Interviewer: This site mixes hydrophobic side chains with acidic and basic ones, so a binder has to cover the greasy parts while finding tolerable neighbours for the charges. The target is a cysteine proteinase inhibitor from Amaranthaceae, possibly a single domain of it.

The target sequence is: MSSSNNLAGGWFPVDPNSPKIQKLARWAVDEENKKPSAYKLEYKGTFKAEEQIVEARNSRISLEAVRVPFAASNKEWHKYQAIVYEDLNNNLELKEFKPLLQANDDECIAVAN

The starting binder, a 67-residue minibinder, is: NNLTQEEKDARARERFRLYTRFIRADDTPDHRKKTADAILRVLRRKFKASDATIERFEAEVRKILAQ

Co-folded model of the target and the binder:
Amino acid sequence: MSSSNNLAGGWFPVDPNSPKIQKLARWAVDEENKKPSAYKLEYKGTFKAEEQIVEARNSRISLEAVRVPFAASNKEWHKYQAIVYEDLNNNLELKEFKPLLQANDDECIAVAN
Amino acid sequence: NNLTQEEKDARARERFRLYTRFIRADDTPDHRKKTADAILRVLRRKFKASDATIERFEAEVRKILAQ
């Protein structure tokens, strides 16, 4: 059987429900909420998580949150991807926080029919 | 890039000690193993640690994962 030559230092899947991933996901949402915005995000869950080991540890977290506008209006559920950098001293940095677009086949449609 | 094998192994040993901090005690056994495997892969491929040095890391990883 041939050896697996998968990418060294590439992304590998981890349990999105683990306590550590959930804490990172909540932290990422809280960090994003520090930025000026017309709404606040309420963390609702993580549905995919990946890690990679480089000079540090990066976590790529796919999460769901609700946009809660400052004005009374409908709440909107959205999916986001966060990249959280953790250095060797456990200091955290939010490197990226982006919405997952809903224009076409977005990842939030994987429901059973 | 022109490091001796001894220098490569020394750098790998220093990094190994730090990387094992990412093997979290409260993660599932499968997650901890995946992290350990990723660490060893980086030390082999990017740090170019010798086979003998990697074998020592593997032994230490087995002790860590048994806890």

What is the evidence, and where do we begin?

Designer: Every structure here is a model, and every effect on binding is computed from it rather than measured. Each mutant is compared with the template, meaning the best design so far. The starting binder has no reliable placement on the target.

Interviewer: What happens with Leu18Phe and Arg41Phe in the binder?

Designer: The pair is predicted to bind worse. It puts an aromatic ring on each of the first two helices, but the binder's position stays uncertain. Extra hydrophobic surface generally helps only where it meets a matching surface.

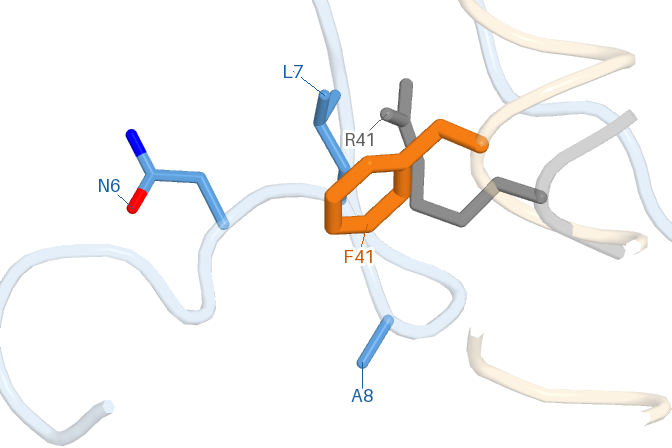
Arg41Phe is shown with target Asn6, Leu7 and Ala8, with the old side chain gray, the new one orange and target residues blue. Throughout, dashed lines are the polar contacts of just the one model drawn; only those that persist from model to model count as bonds in the text.

Interviewer: And Phe22Asp with Thr35Met?

Designer: These substitutions are predicted to destabilize the complex. The first helix trades a ring for a charge, and the second gains a longer nonpolar side chain. With no trustworthy pose, I cannot say which matters.

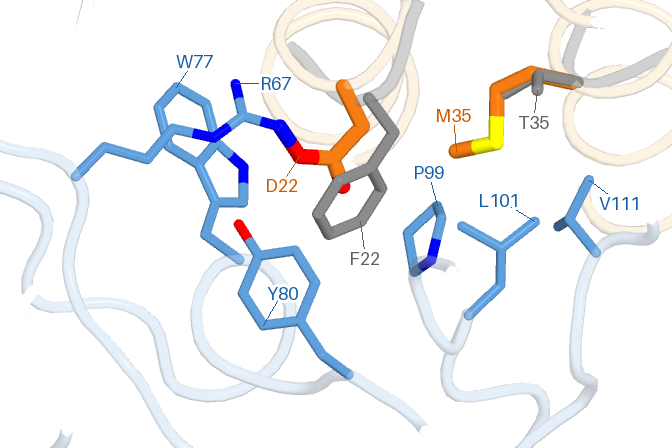
Phe22Asp and Thr35Met are shown with target residues including Arg67, Trp77 and Tyr80, the old binder laid onto the new pose.

Interviewer: How about His31Gln and Lys34Ala, both in the second helix?

Designer: That mutant is predicted to bind worse. Glutamine keeps a neutral polar group, while alanine removes a long, positive side chain. The binder still has no settled placement.

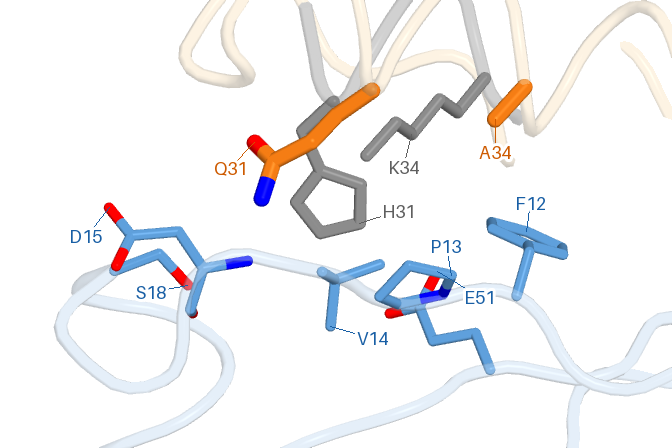
His31Gln and Lys34Ala are shown with target residues including Phe12, Pro13, Val14 and Asp15.

Interviewer: What does Phe22His do alone?

Designer: It is predicted to destabilize the complex. Histidine keeps a ring, but a smaller, more polar one. Position 22 may need hydrophobic bulk, though the pose is too uncertain to show why.

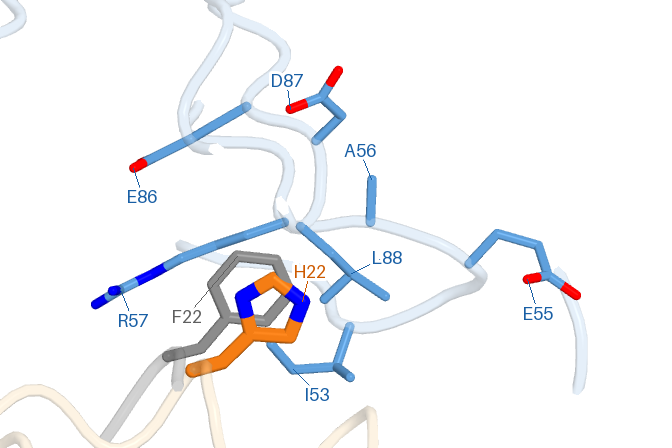
Phe22His is shown with target residues including Ile53, Ala56, Arg57 and Leu88.

Interviewer: What about Leu18Ile?

Designer: The prediction is worse binding. Isoleucine branches closer to the backbone and generally suits a helix less well than leucine, but there are no dependable contacts to explain the result.

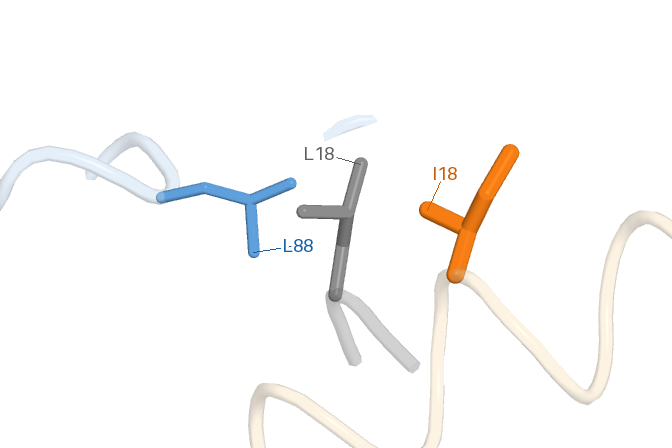
Leu18Ile is shown with target Leu88.

Interviewer: And Leu18Arg?

Designer: Arginine is also predicted to bind worse. It brings length and positive charge to the first helix, and the binder's placement remains unresolved.

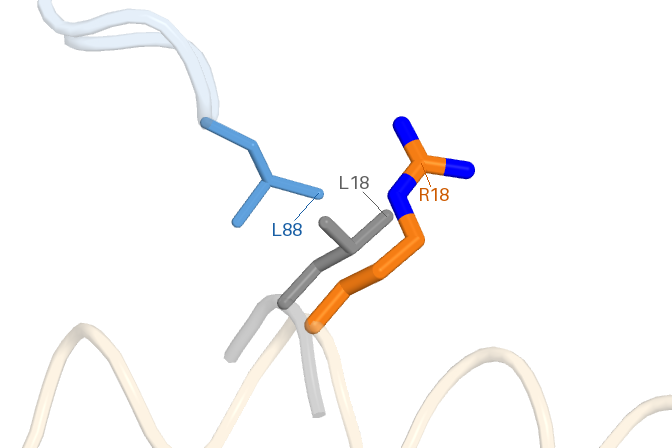
Leu18Arg is shown with target Leu88.

Interviewer: How does Arg41Lys compare?

Designer: Predicted binding is essentially unchanged. The second helix keeps its positive charge and the pose stays uncertain, so the template stands.

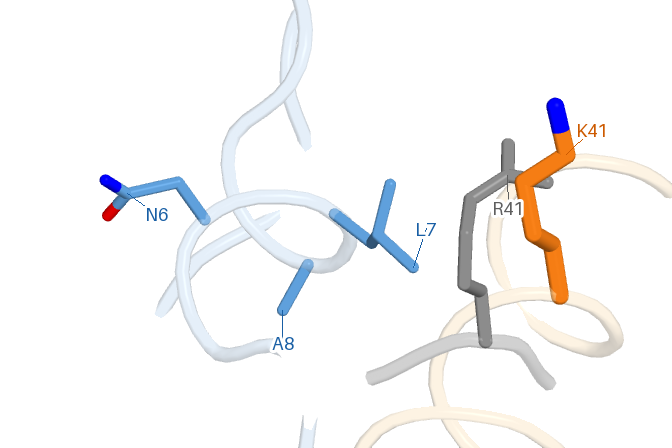
Arg41Lys is shown with target Asn6, Leu7 and Ala8.

Interviewer: What comes of Arg15Asp with Asp27Gly?

Designer: Together they are predicted to destabilize the complex. One reverses a charge in the first helix, and the other removes an acid from the loop between the helices while adding flexibility. No credible pose emerges to separate their effects.

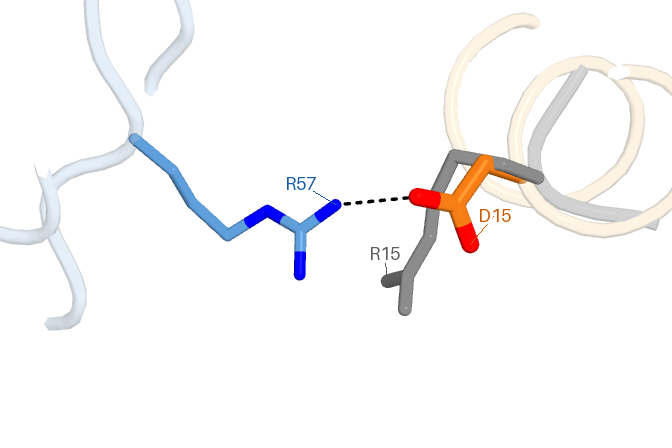
Arg15Asp is shown with target Arg57, the old binder laid onto the new pose.

Interviewer: And His31Asp?

Designer: This mutant is predicted to bind far better, and it becomes the template. The binder now has a defined position, with its Asp31 resting against target Val14 and hydrogen bonding to the backbone of target Asp15. A short carboxylate is a good acceptor for a backbone NH, so it may fasten the second helix to this target loop. That could also explain why the earlier neutral glutamine offered no rescue, although it came with another substitution.

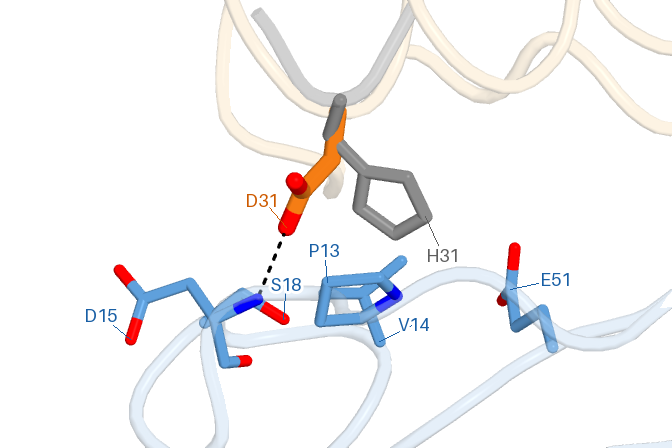
His31Asp is shown with target residues including Pro13, Val14 and Asp15.

Interviewer: On that template, what do Tyr19Leu and Asp26Lys do?

Designer: They are predicted to destabilize the complex severely, and the defined pose disappears. In the template, binder Tyr19 lies against target Ile53 and Leu88 and hydrogen bonds to the backbone of Val54. Binder Asp26, in the loop, forms a salt bridge with target Lys23 and a backbone hydrogen bond with Lys20. Placing a lysine beside those lysines plausibly causes repulsion, but the substitutions are not tested apart.

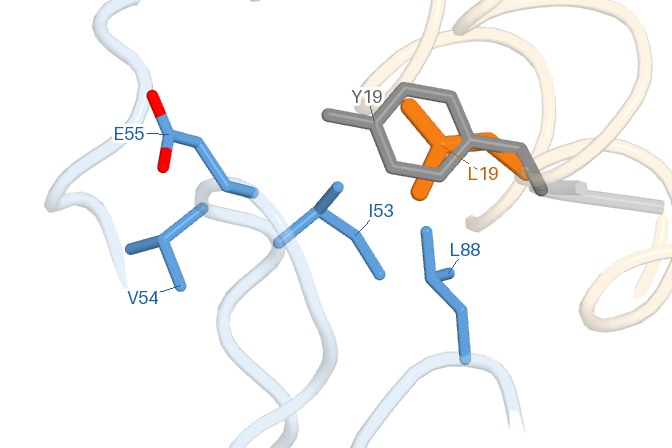
Tyr19Leu is shown with target Ile53, Val54, Glu55 and Leu88.

Interviewer: What about Tyr19Met by itself?

Designer: It is predicted to bind better and is carried forward. Methionine gives up the tyrosine's hydrogen bond and only grazes target Ile53, Val54, Glu55 and Leu88. Binder Arg21 also loses a hydrogen bond to target Asn89. However, binder Thr35 now meets target Ile53, and binder Phe47 meets target Glu55. My inference is that a slimmer, flexible side chain lets the second helix settle against the target.

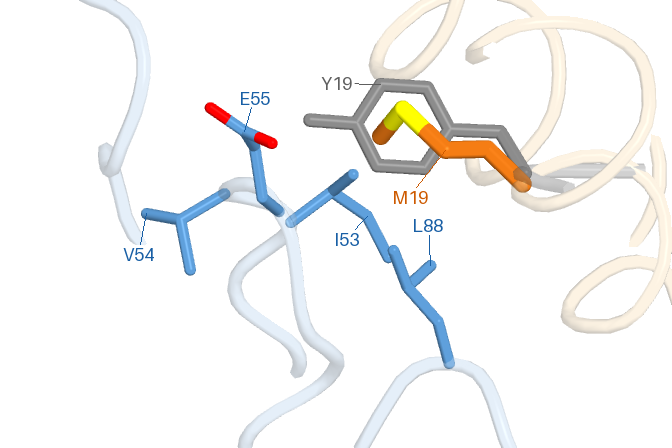
Tyr19Met is shown with target Ile53, Val54, Glu55 and Leu88.

Interviewer: How do Arg15Leu and Arg45Ile fare?

Designer: The pair is predicted to stabilize the complex, and both join the template. Binder position 15 loses its salt bridge to target Glu55 and most of its contact with Leu88. At binder position 45, an arginine that only brushes target Leu7 becomes an isoleucine nestled against Asn6, Leu7 and Ala8. A compact hydrophobic group suits that largely nonpolar stretch and may outweigh the lost salt bridge, though neither substitution is isolated.

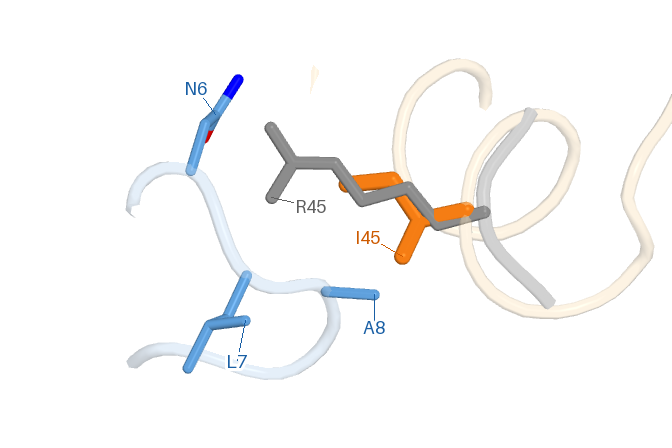
Arg45Ile is shown with target Asn6, Leu7 and Ala8.

Interviewer: And Arg21His with Thr28Glu?

Designer: This mutant is predicted to bind much worse. Binder position 21 makes only marginal contact either way. In the loop, binder Thr28 sits against target Asp15, so glutamate brings two negative charges close together. Binder Arg24 and Asp26 also lose contacts with target Lys20, suggesting that repulsion displaces the loop.

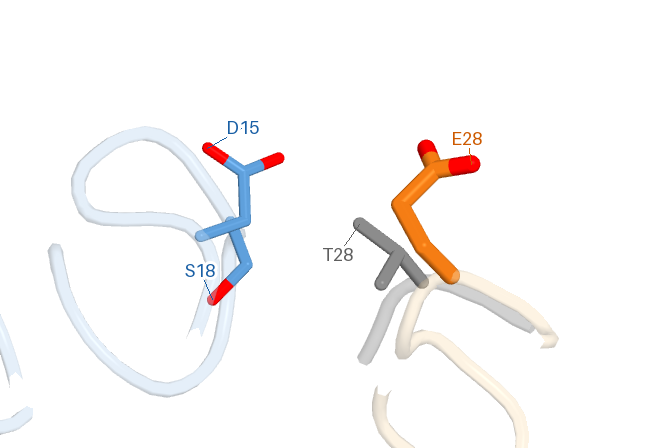
Thr28Glu is shown with target Asp15 and Ser18.

Interviewer: What about Leu18Phe with Phe22Tyr?

Designer: A large destabilization is predicted, and the binder loses its reliable placement. In the template, binder Leu18 contacts target Leu88, while binder Phe22 fits among target Ala56, Arg57, Glu86, Asp87 and Leu88. A larger residue at 18 could crowd that region, or the new hydroxyl at 22 could lack room or a partner.

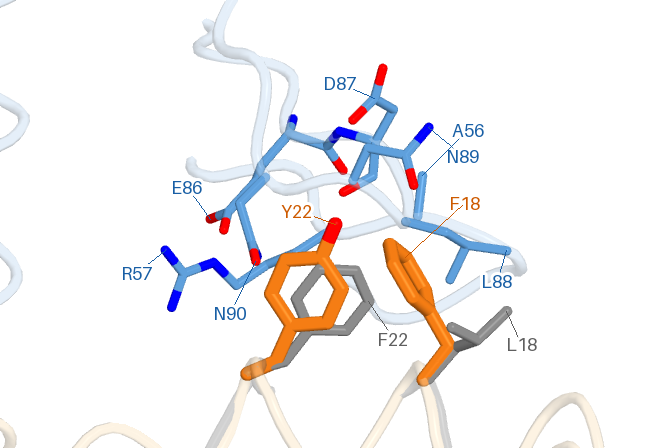
Phe22Tyr and Leu18Phe are shown with target residues including Ala56, Arg57 and Leu88, the mutant laid onto the template's pose.

Interviewer: What does Thr28Glu do on its own?

Designer: Alone it is predicted to bind far worse, with no dependable pose left. So this substitution is damaging without Arg21His. Replacing the small, neutral threonine beside target Asp15 with an acid probably costs too much in repulsion.

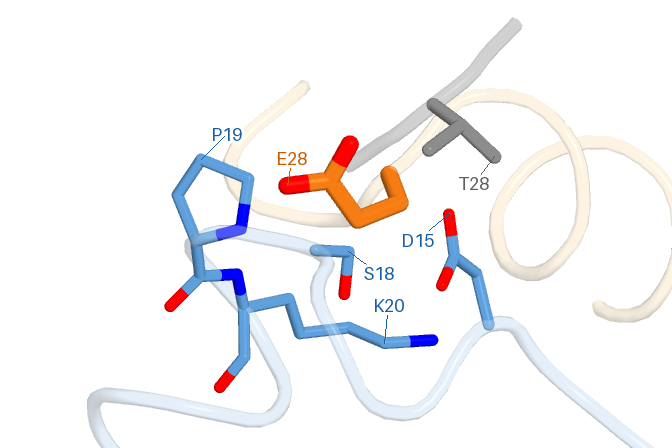
Thr28Glu is shown with target Asp15, Ser18, Pro19 and Lys20, the mutant laid onto the template's pose.

Interviewer: And Leu18Lys with Arg21His?

Designer: This combination is predicted to stabilize the complex and becomes the template. Binder Lys18 keeps the contact with target Leu88, presumably through its hydrocarbon stem, and binder His21 just reaches target Asn90. Elsewhere, binder Val42 gains contact with target Val54, and binder Asp27 is no longer close to the like charge of target Glu51. A small repositioning may explain the gain, but I cannot credit either substitution. Arginine at 18 fares worse in the starting binder, so positive charge alone is no explanation.

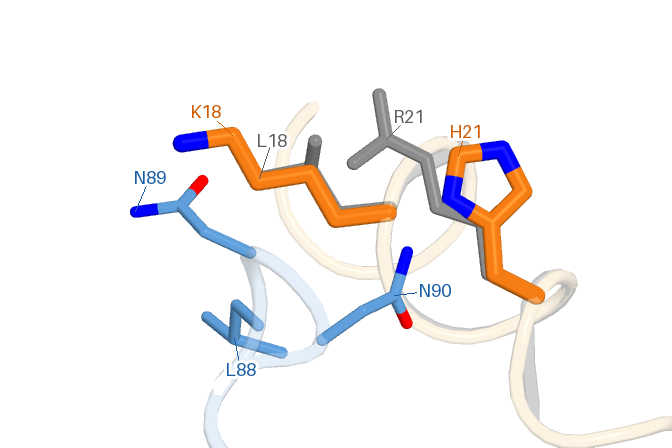
Leu18Lys and Arg21His are shown with target Leu88, Asn89 and Asn90.

Interviewer: How about Thr28His with Ala38Gly?

Designer: Binding is predicted to be much worse. Binder His28 adds a hydrogen bond to target Asp15, and binder His21 and Phe22 gain others to target Asn90 and Arg57. But binder Gly38 lacks the methyl group that lies against target Phe12 and Ile53, and glycine tends to weaken helices. The binder's loop also loses its backbone hydrogen bond to target Lys20. Either substitution could be responsible, and the new hydrogen bonds evidently do not compensate.

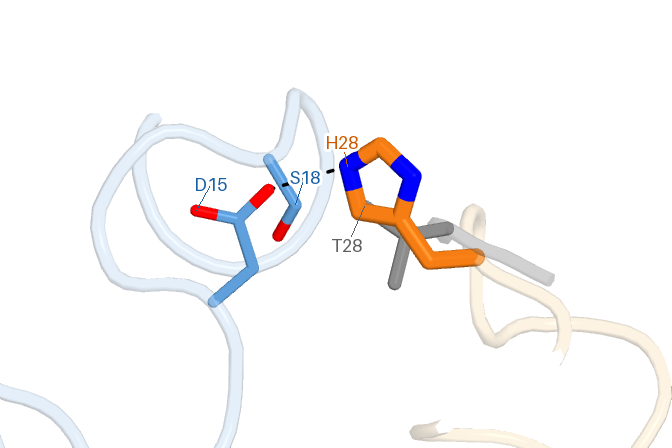
Thr28His is shown with target Asp15 and Ser18.

Interviewer: What follows from Leu15Arg and Ile39Glu?

Designer: They are predicted to destabilize the complex strongly. Binder Arg15 hydrogen bonds to the backbone of target Val54 and Glu55, where leucine merely skims Leu88. Binder position 39 stays in light contact with target Ile53, now placing a charge by a hydrophobic side chain, which may be costly. Binder Asp26 gains a salt bridge to target Lys20 but loses its backbone hydrogen bond there. These mixed changes do not single out a cause.

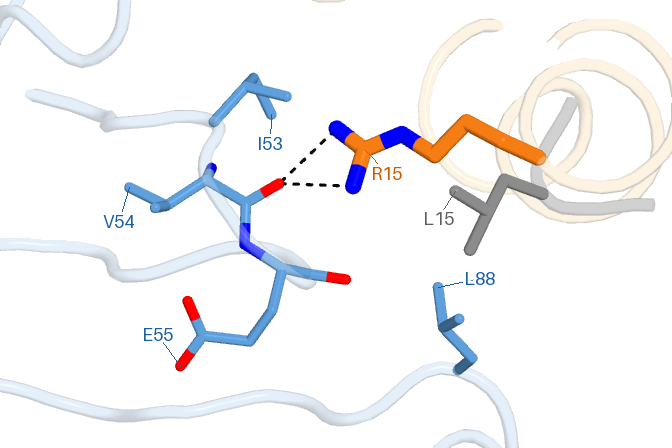
Leu15Arg is shown with target Ile53, Val54, Glu55 and Leu88.

Interviewer: And Arg24Ala with Ile45Leu?

Designer: The mutant is predicted to bind about equally well, so the template stays. Binder Ala24 still touches target Lys20 and removes a positive charge near Lys23. Binder Leu45 keeps target Leu7 but trades Ala8 for Asn6. Binder Phe22 gains a backbone hydrogen bond to target Arg57, while binder Val42 loses target Val54. Small gains and losses may cancel.

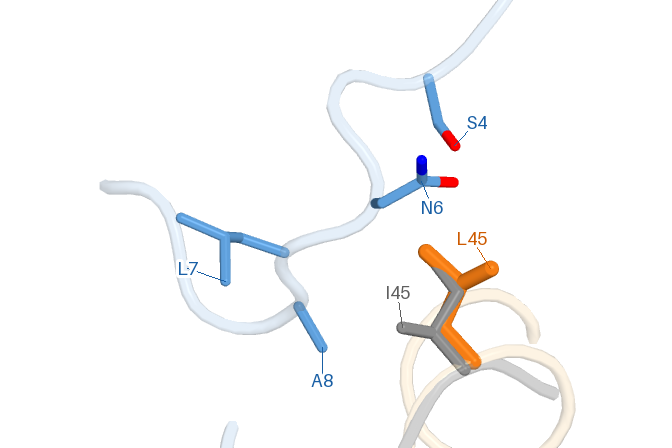
Ile45Leu is shown with target Ser4, Asn6, Leu7 and Ala8.

Interviewer: Which design comes out best overall?

Designer: The one carrying Arg15Leu, Leu18Lys, Tyr19Met, Arg21His, His31Asp and Arg45Ile. It is predicted to bind far better than the start, with a confidently modelled interface.

Its sequence is: NNLTQEEKDARARELFRKMTHFIRADDTPDDRKKTADAILRVLRIKFKASDATIERFEAEVRKILAQ

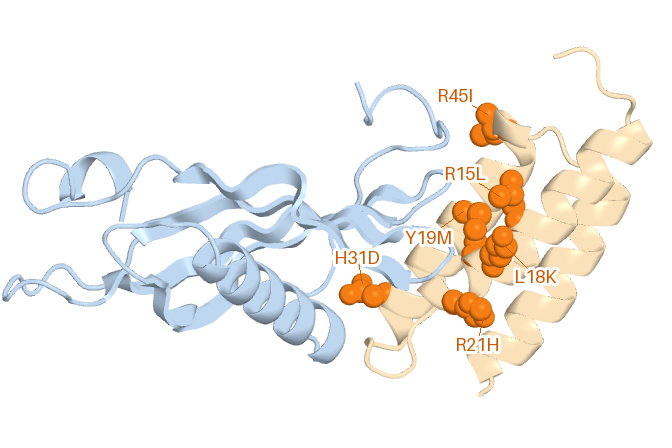
The whole final complex is shown with the target pale blue, the binder pale orange and side chains that differ from the start as orange spheres.

Interviewer: So what does this target want from a binder?

Designer: The predictions favor an aspartate at binder position 31, reaching the backbone of target Asp15. They also favor nonpolar packing, with binder Phe22 by target Ile53, Ala56 and Leu88, Ala38 and Val42 over the patch formed by target Phe12, Ile53 and Val54, and isoleucine or leucine at 45 against target Leu7. At binder position 19, methionine is preferred to tyrosine.

Polar contacts complete the modelled interface. Binder Asp26 and Asp27 pair with target Lys23 and Lys20, binder Lys46 with target Glu55, and binder Lys34 and Thr35 hydrogen bond to the target's Pro13 backbone and Glu51.

The clearest thing to avoid is glutamate at binder position 28, beside target Asp15. Every replacement of binder Phe22 also appears in a mutant predicted to bind worse. Lysine at 26, glycine at 38 and glutamate at 39 are suspect, though each appears only in a pair. Extra hydrogen bonds are not enough here, and the predictions favor keeping the hydrophobic contacts and the loop's hold on target Lys20 together.